# Side-chain edits in a nanobody modelled against MMS19

The target was the MMS19 nucleotide excision repair protein from Cunninghamellaceae, possibly a single domain of it.

Target sequence: MATTEAPEVIADNVQSLIPALLKLLEPEEKNAMNVRIATLKCLAQFPSSVSRDVLLPYAVYVTKQLGRTLDDKKRLVRKEAVDCRGKWFTITA

Starting nanobody, numbered sequentially along the chain like the target: QVQLQESGGGLVQAGGSLRLSCAASGSSSSFFIMGWYRQAPGKQREFVAISIVFPIIEAGSVKGRFTISRDNAKNTVYLQMNSLEPEDTAVYYCNVVVGIGSYWGQGTQVTVSA

In silico complex, binder last:
Amino acid sequence: MATTEAPEVIADNVQSLIPALLKLLEPEEKNAMNVRIATLKCLAQFPSSVSRDVLLPYAVYVTKQLGRTLDDKKRLVRKEAVDCRGKWFTITA
Amino acid sequence: QVQLQESGGGLVQAGGSLRLSCAASGSSSSFFIMGWYRQAPGKQREFVAISIVFPIIEAGSVKGRFTISRDNAKNTVYLQMNSLEPEDTAVYYCNVVVGIGSYWGQGTQVTVSA
């Protein structure tokens, strides 16, 4: 149902969603630039959209894995990665 | 296990429109990462559009002619294709990512005649 997309339903799925999003960023996946950018924009919204308690167990892992994307060959992807990683740092600050 | 059911392909004249659908089902009740890819003969598979549910970020547009949308209640993603050109002729694939698994539909043929 359209109204069943409540934050708690999304929060209950972070265990599968966060690894899937990070996998989309892996160089071995060879995803298009637009896919990598969309993935980073999605991850960047988590700190303001999902409770800190839910995200805290993942924060160090996500920020560490995003470090790899700072070396992406496309400038626009690197810019999104810096922004996303910065937002995730607020979880542990 | 994820099952994908694609529909909406076919033969259309240049300038026409088609709407592709892909319904996902299986052991998961929520499918957050759904997208469209295409492959023309002799070419590599290329990205068309992706819908990521939470947060909702839709990316990809073929020169402003294609639009992705979704119906979360039905776990269905759509690709609205307008102003079709012969160069859009390809097999269009639905893709769903759940956890580390990536699942692909069998593809639906879109043929655009001049």
């Amino acid at each position: 149902m359209a109204t069943t997309e409540a934050p708690e339903v999304i929060a209950d799925n972070v265990q599968s969603l966060i690894p899937a999003l990070l996998k989309l960023l892996e160089p071995e996946e060879k995803n298009a630039m637009n896919v990598r950018i969309a993935t980073l924009k999605c991850l960047a919204q988590f700190p303001s959209s999902v409770s800190r308690d839910v995200l805290l167990p993942y924060a160090v892992y996500v920020t560490k894995q995003l470090g790899r994307t700072l070396d992406d060959k496309k400038r626009l992807v690197r810019k999104e990665a810096v922004d996303c990683r910065g937002k995730w740092f607020t979880i542990t600050a | 296990q994820v099952q994908l059911q694609e529909s909406g392909g076919g033969l259309v004249q240049a300038g026409g429109s088609l709407r592709l659908s892909c319904a996902a089902s299986g052991s998961s009740s929520s499918f957050f990462i759904m997208g469209w890819y295409r492959q023309a003969p002799g070419k590599q598979r290329e990205f068309v559009a992706i819908s990521i549910v939470f947060p909702i970020i839709e990316a990809g547009s073929v020169k402003g002619r294609f639009t992705i949308s979704r119906d979360n209640a039905k776990n269905t993603v759509y690709l609205q294709m307008n102003s079709l050109e012969p160069e859009d002729t390809a097999v269009y694939y639905c893709n769903v990512v759940v956890g580390i698994g990536s699942y692909w539909g069998q593809g639906t043929q879109v043929t655009v005649s001049a």

All structures and binding outcomes described here came from computational prediction, and none was tested experimentally.

## CDR3 and the neighbouring CDR2 contact

The first mutant, V97R in CDR3, was predicted to improve binding. Valine had rested against target A20, whereas arginine lay along L24 and formed a salt bridge with E29. Its long aliphatic stem and charged tip probably suited this pairing of hydrophobic and acidic residues. Binder I50 also gained contact with target V35, while binder I52 and P55 lost target L21 and C42, respectively. This mutant became the baseline, the design on which subsequent edits were made and judged.

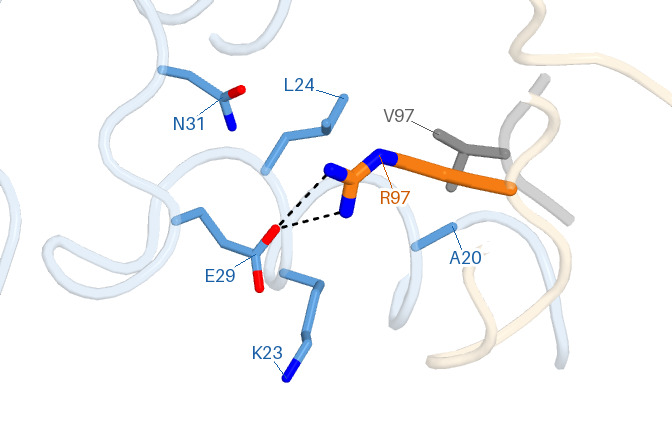
V97R near target A20, L24 and E29, with the old side chain gray, the new one orange and target residues blue. The close-ups each come from a single predicted structure, whose polar contacts are dashed; the discussion ignores those that don't recur across predictions.

G99L, also in CDR3, was predicted to destabilize the complex severely. The glycine had made backbone-to-backbone hydrogen bonds with target S16 and A20, but with leucine the model found no reliable binding arrangement. Such a close approach to a helix may leave little room for a side chain.

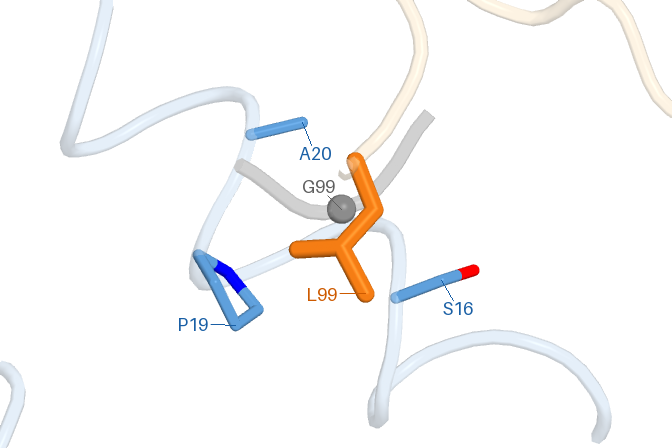
G99L beside target S16, P19 and A20.

In CDR2, I50L left predicted binding essentially unchanged. Leucine covered target V35 as isoleucine had, suggesting that either isomer could serve there. Elsewhere, binder V53 gained target L17 and binder I57 lost target C42. The baseline kept isoleucine.

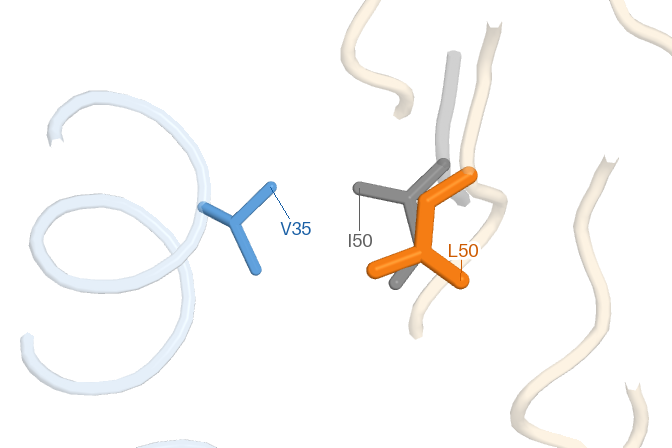
I50L next to target V35.

The G99F mutant was much less likely to bind, by the model. An aromatic ring replaced the glycine that had hydrogen-bonded to target S16 and A20, and no dependable pose emerged, again consistent with crowding.

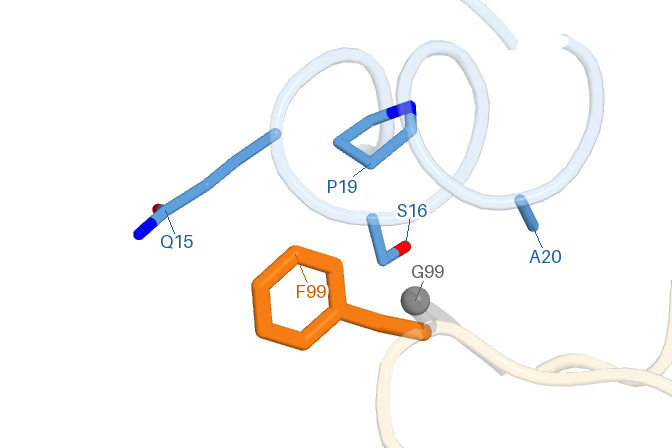
G99F with target Q15, S16, P19 and A20.

G99T was predicted to impair binding sharply. Threonine made a hydrogen bond to the backbone of target S16, and binder I52 regained target L21, but glycine's two backbone pairings disappeared. A small polar side chain was apparently no substitute for that close approach.

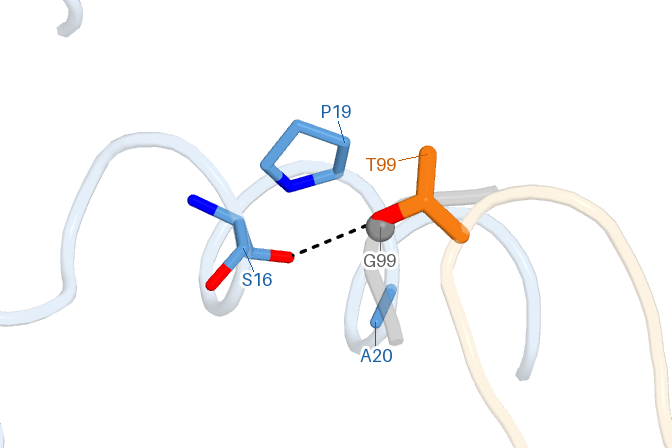
G99T alongside target S16, P19 and A20.

With G99H, binding was predicted to diminish. Histidine leaned against target S16 and P19 in place of the backbone hydrogen bonds. The contacts did not explain why this ring cost less than the smaller threonine.

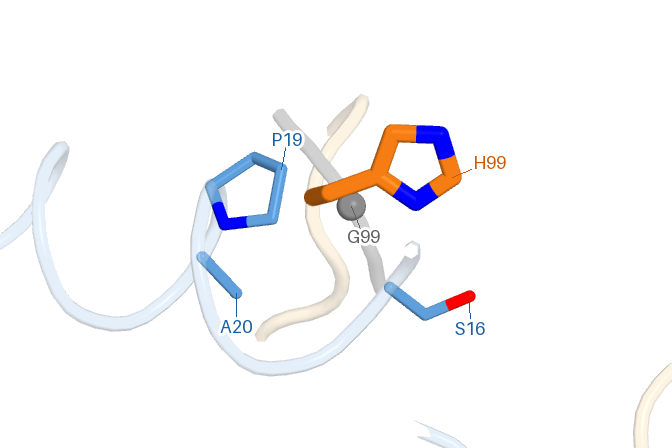
G99H near target S16, P19 and A20.

G99M was predicted to destabilize the complex greatly. Despite methionine's flexibility, the model could not place the binder with confidence, and the glycine's bonds to target S16 and A20 had no clear replacement. All these substitutions pointed to a need for glycine's small size or backbone freedom, and G99 stayed.

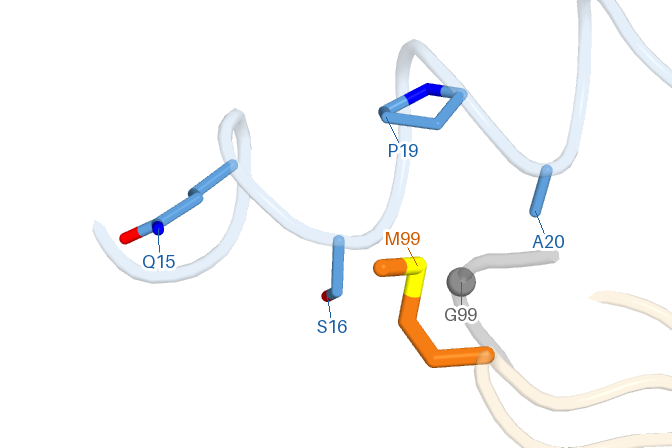
G99M amid target Q15, S16, P19 and A20.

## CDR2 opposite target V35

Back in CDR2, I50V made the nanobody less likely to bind, by the model. Isoleucine had sat firmly on target V35, which valine only grazed. Since leucine had been tolerated, hydrophobic reach seemed to matter more than branching pattern.

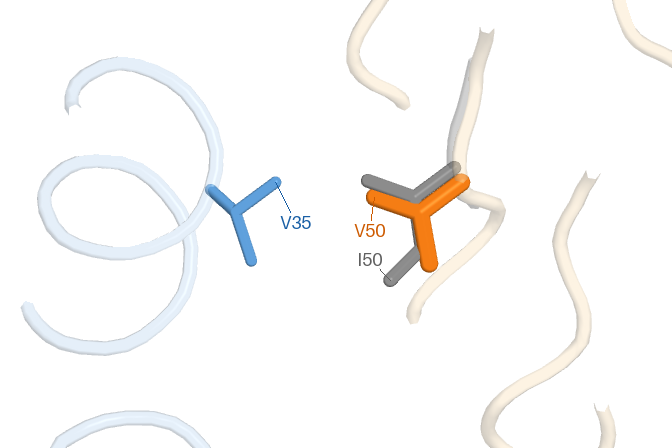
I50V opposite target V35.

A59I, further along CDR2, was predicted to impair binding. Alanine had only brushed target N34, while isoleucine pressed against N34, V35 and A38. The added contact did not account for the loss, although bulk beside a polar asparagine may have carried a cost. Neither CDR2 edit was retained.

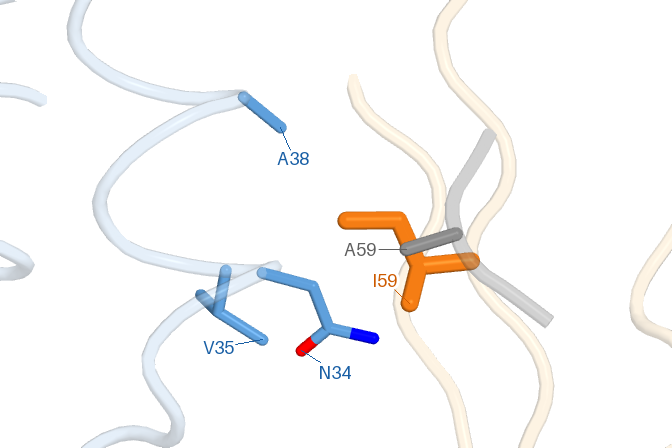
A59I with target N34, V35 and A38.

## CDR1 and the target's N-terminal region

The CDR1 edit I33Q was predicted to diminish binding drastically. Isoleucine had nestled among target L17, A20, L21 and L24, and glutamine yielded no trustworthy pose. This hydrophobic helical face probably offered a polar amide too few hydrogen-bond partners to repay its loss of water.

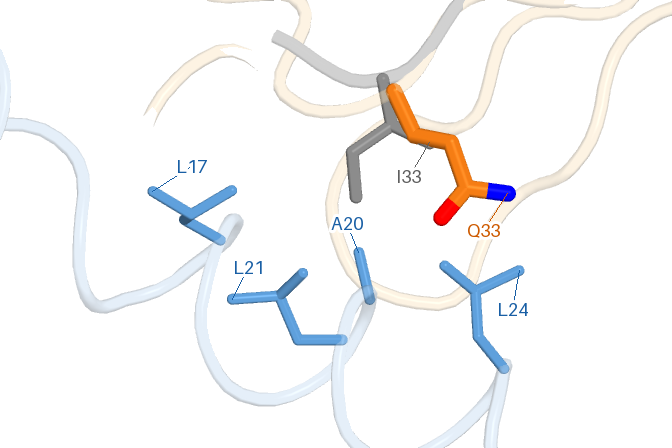
I33Q laid onto the earlier design's pose, with target L17, A20, L21 and L24.

S29I, in the same loop, was predicted to destabilize the complex. Neither residue touched the target consistently, but binder F32 lost its contacts with target N13 and L17. The effect was presumably indirect, perhaps through a change in the shape of CDR1.

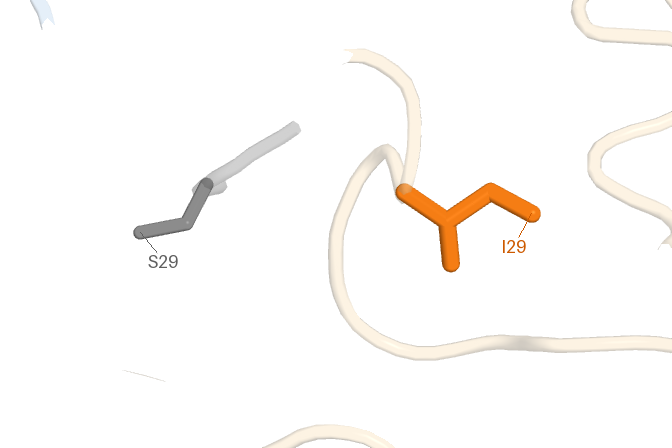
S29I, with the old binder laid onto the new pose and no target residue close enough to draw.

S29N made no appreciable difference to predicted binding. Asparagine, like serine, had no lasting target contact, and here the packing of binder F32 survived. A small polar residue seemed adequate, and the baseline retained serine.

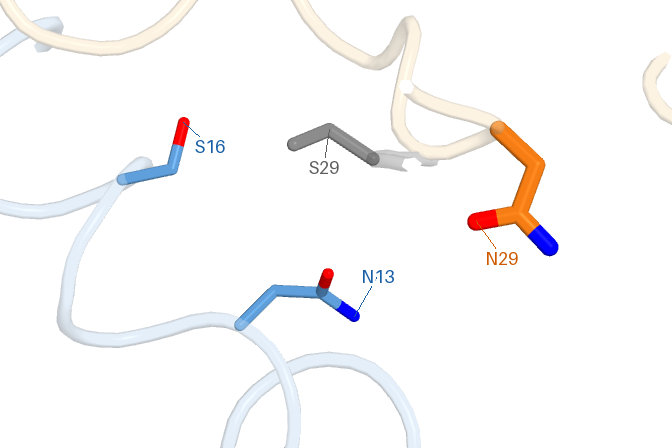
S29N with target N13 and S16.

The I33R mutant was far less likely to bind, by the model. No convincing pose remained once a charged group replaced the isoleucine facing target L17, A20, L21 and L24. As with glutamine, the likely cause was polarity in a hydrophobic patch.

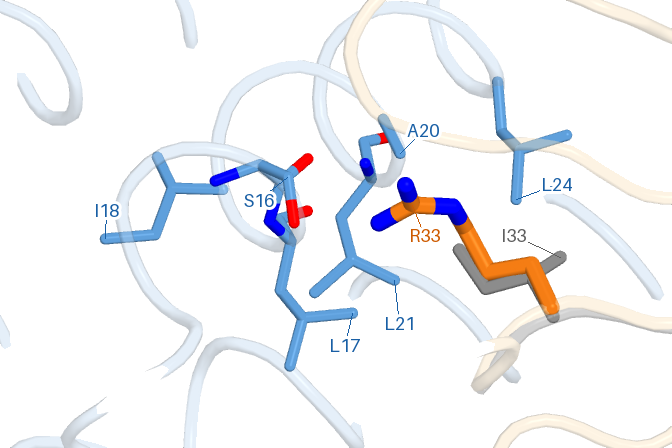
I33R laid onto the earlier design's pose, with target residues including L17, A20, L21 and L24.

S30R, also in CDR1, was predicted to boost binding. Serine had made only glancing contact with target N13, whereas arginine reached E5, in a loop near the target's N-terminus, and formed a salt bridge. Binder V53 additionally gained contact with target L17. Charge pairing plausibly explained the gain, and the baseline now carried V97R + S30R.

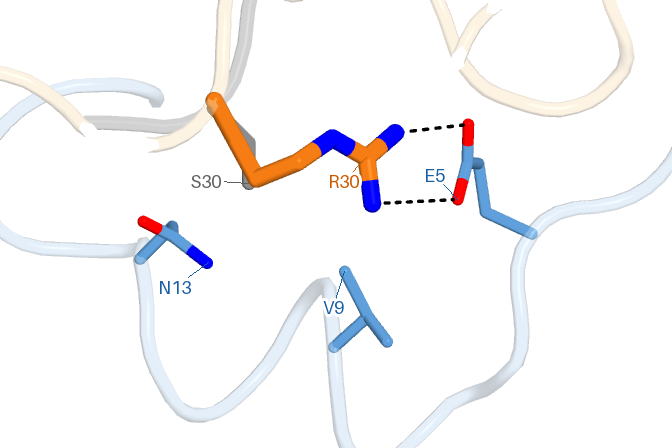
S30R with target E5, V9 and N13.

## The target helices facing the three loops

In CDR2, I57T was predicted to stabilize the complex. Isoleucine had contacted target A38 alone. Threonine hydrogen-bonded to the A38 backbone and fitted against A38, K41 and C42, suggesting that a compact residue with both a hydroxyl and a methyl group suited this partly polar surface. Although binder G99 lost its backbone bond to target S16, the edit joined the baseline.

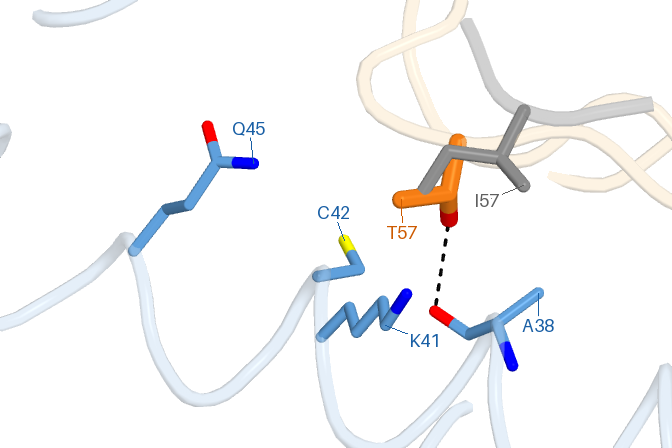
I57T beside target A38, K41, C42 and Q45.

For the CDR3 edit I100E, the model predicted severely impaired binding. Isoleucine had lightly touched target P19 and K23. Glutamate did the same and skimmed Y61, but formed no salt bridge with the lysine, while binder G99 recovered its bond to target S16. An unpaired charge may have been costly, though these faint contacts hardly explained so large a loss. Isoleucine was kept.

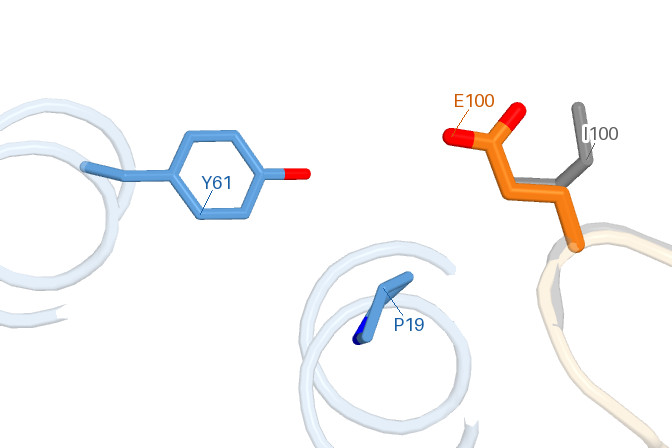
I100E near target P19 and Y61.

I33V in CDR1 left the nanobody less likely to bind, by the model. In this baseline, isoleucine lay against target A20, L21 and L24, but valine made only marginal contact with those residues and L17. New contacts from binder F54 to target C42 and from binder G99 to the target S16 backbone did not compensate. The patch seemed to require sufficient size as well as hydrophobicity, so I33 remained.

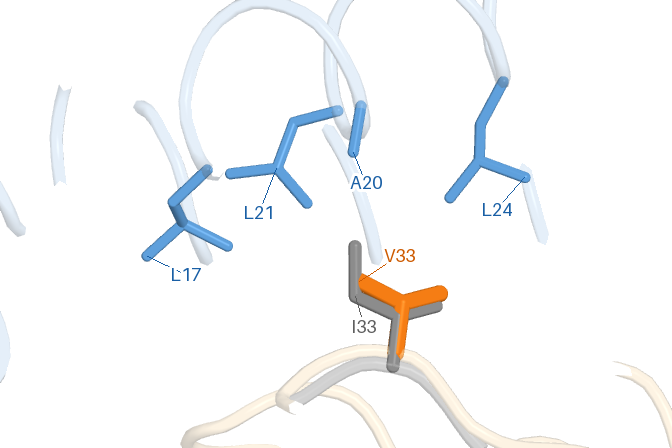
I33V facing target L17, A20, L21 and L24.

P55V in CDR2 was predicted to improve binding. Proline no longer had a persistent target contact, whereas valine settled against target A38, K41 and C42. Nearby, binder F54 gained target C42, binder T57 gained target N34, and the backbone of binder E58 hydrogen-bonded to N34. Binder I33 and A59 lost target A20 and N34, respectively. Removing proline's constraint may have let the loop seat more closely on the helix, and the edit was kept.

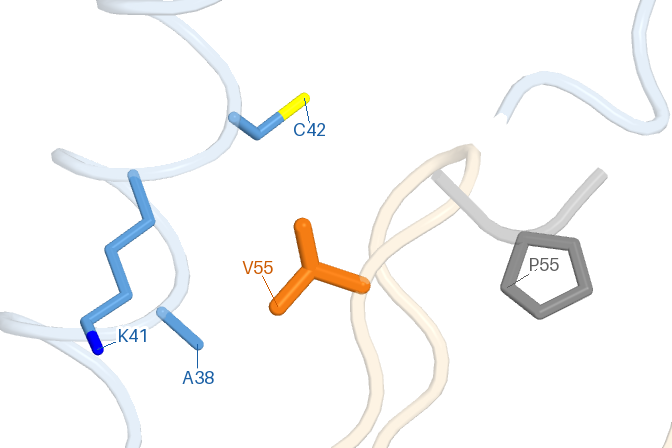
P55V with target A38, K41 and C42, the old binder laid onto the new pose.

## The complex as a whole

The best design combined S30R + P55V + I57T + V97R. It had a confidently modelled interface and was much more likely to bind than the starting nanobody, by the model.

Final sequence: QVQLQESGGGLVQAGGSLRLSCAASGSSSRFFIMGWYRQAPGKQREFVAISIVFVITEAGSVKGRFTISRDNAKNTVYLQMNSLEPEDTAVYYCNVRVGIGSYWGQGTQVTVSA

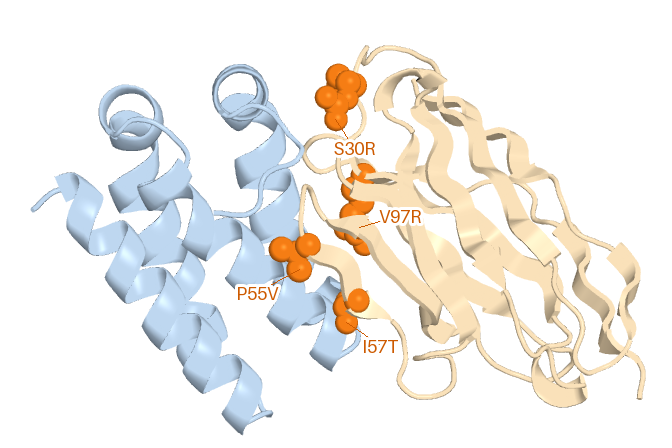
The whole final complex, with the target pale blue, the binder pale orange and side chains that differ from the start as orange spheres.

The predictions favored a hydrophobic centre with positive charges placed opposite target glutamates. Binder I33 covered target L21 and L24, while binder F32 spanned target E5, V9, N13 and L17. Binder R97 paired with target E29. Target E5 took salt bridges from binder R30 and framework R70, and a hydrogen bond from framework N72.

Along the target helix from N34 to Q45, the model favored largely nonpolar packing. Binder F47 and I50 covered target V35, with leucine an acceptable alternative at position 50. Binder I52, V53, F54 and V55 gathered around target C42, and the E58 backbone bonded to target N34. Compact side chains were preferred at binder positions 55 and 57, namely valine and threonine, although the threonine's hydrogen bond to target A38 was not evident in the final complex.

Glycine was favored over every replacement tried at binder position 99, even though its hydrogen bonds varied between designs. The predictions also argued against polar or charged residues at binder position 33, shortening to valine at 33 or 50, isoleucine at 29 or 59, and glutamate at 100.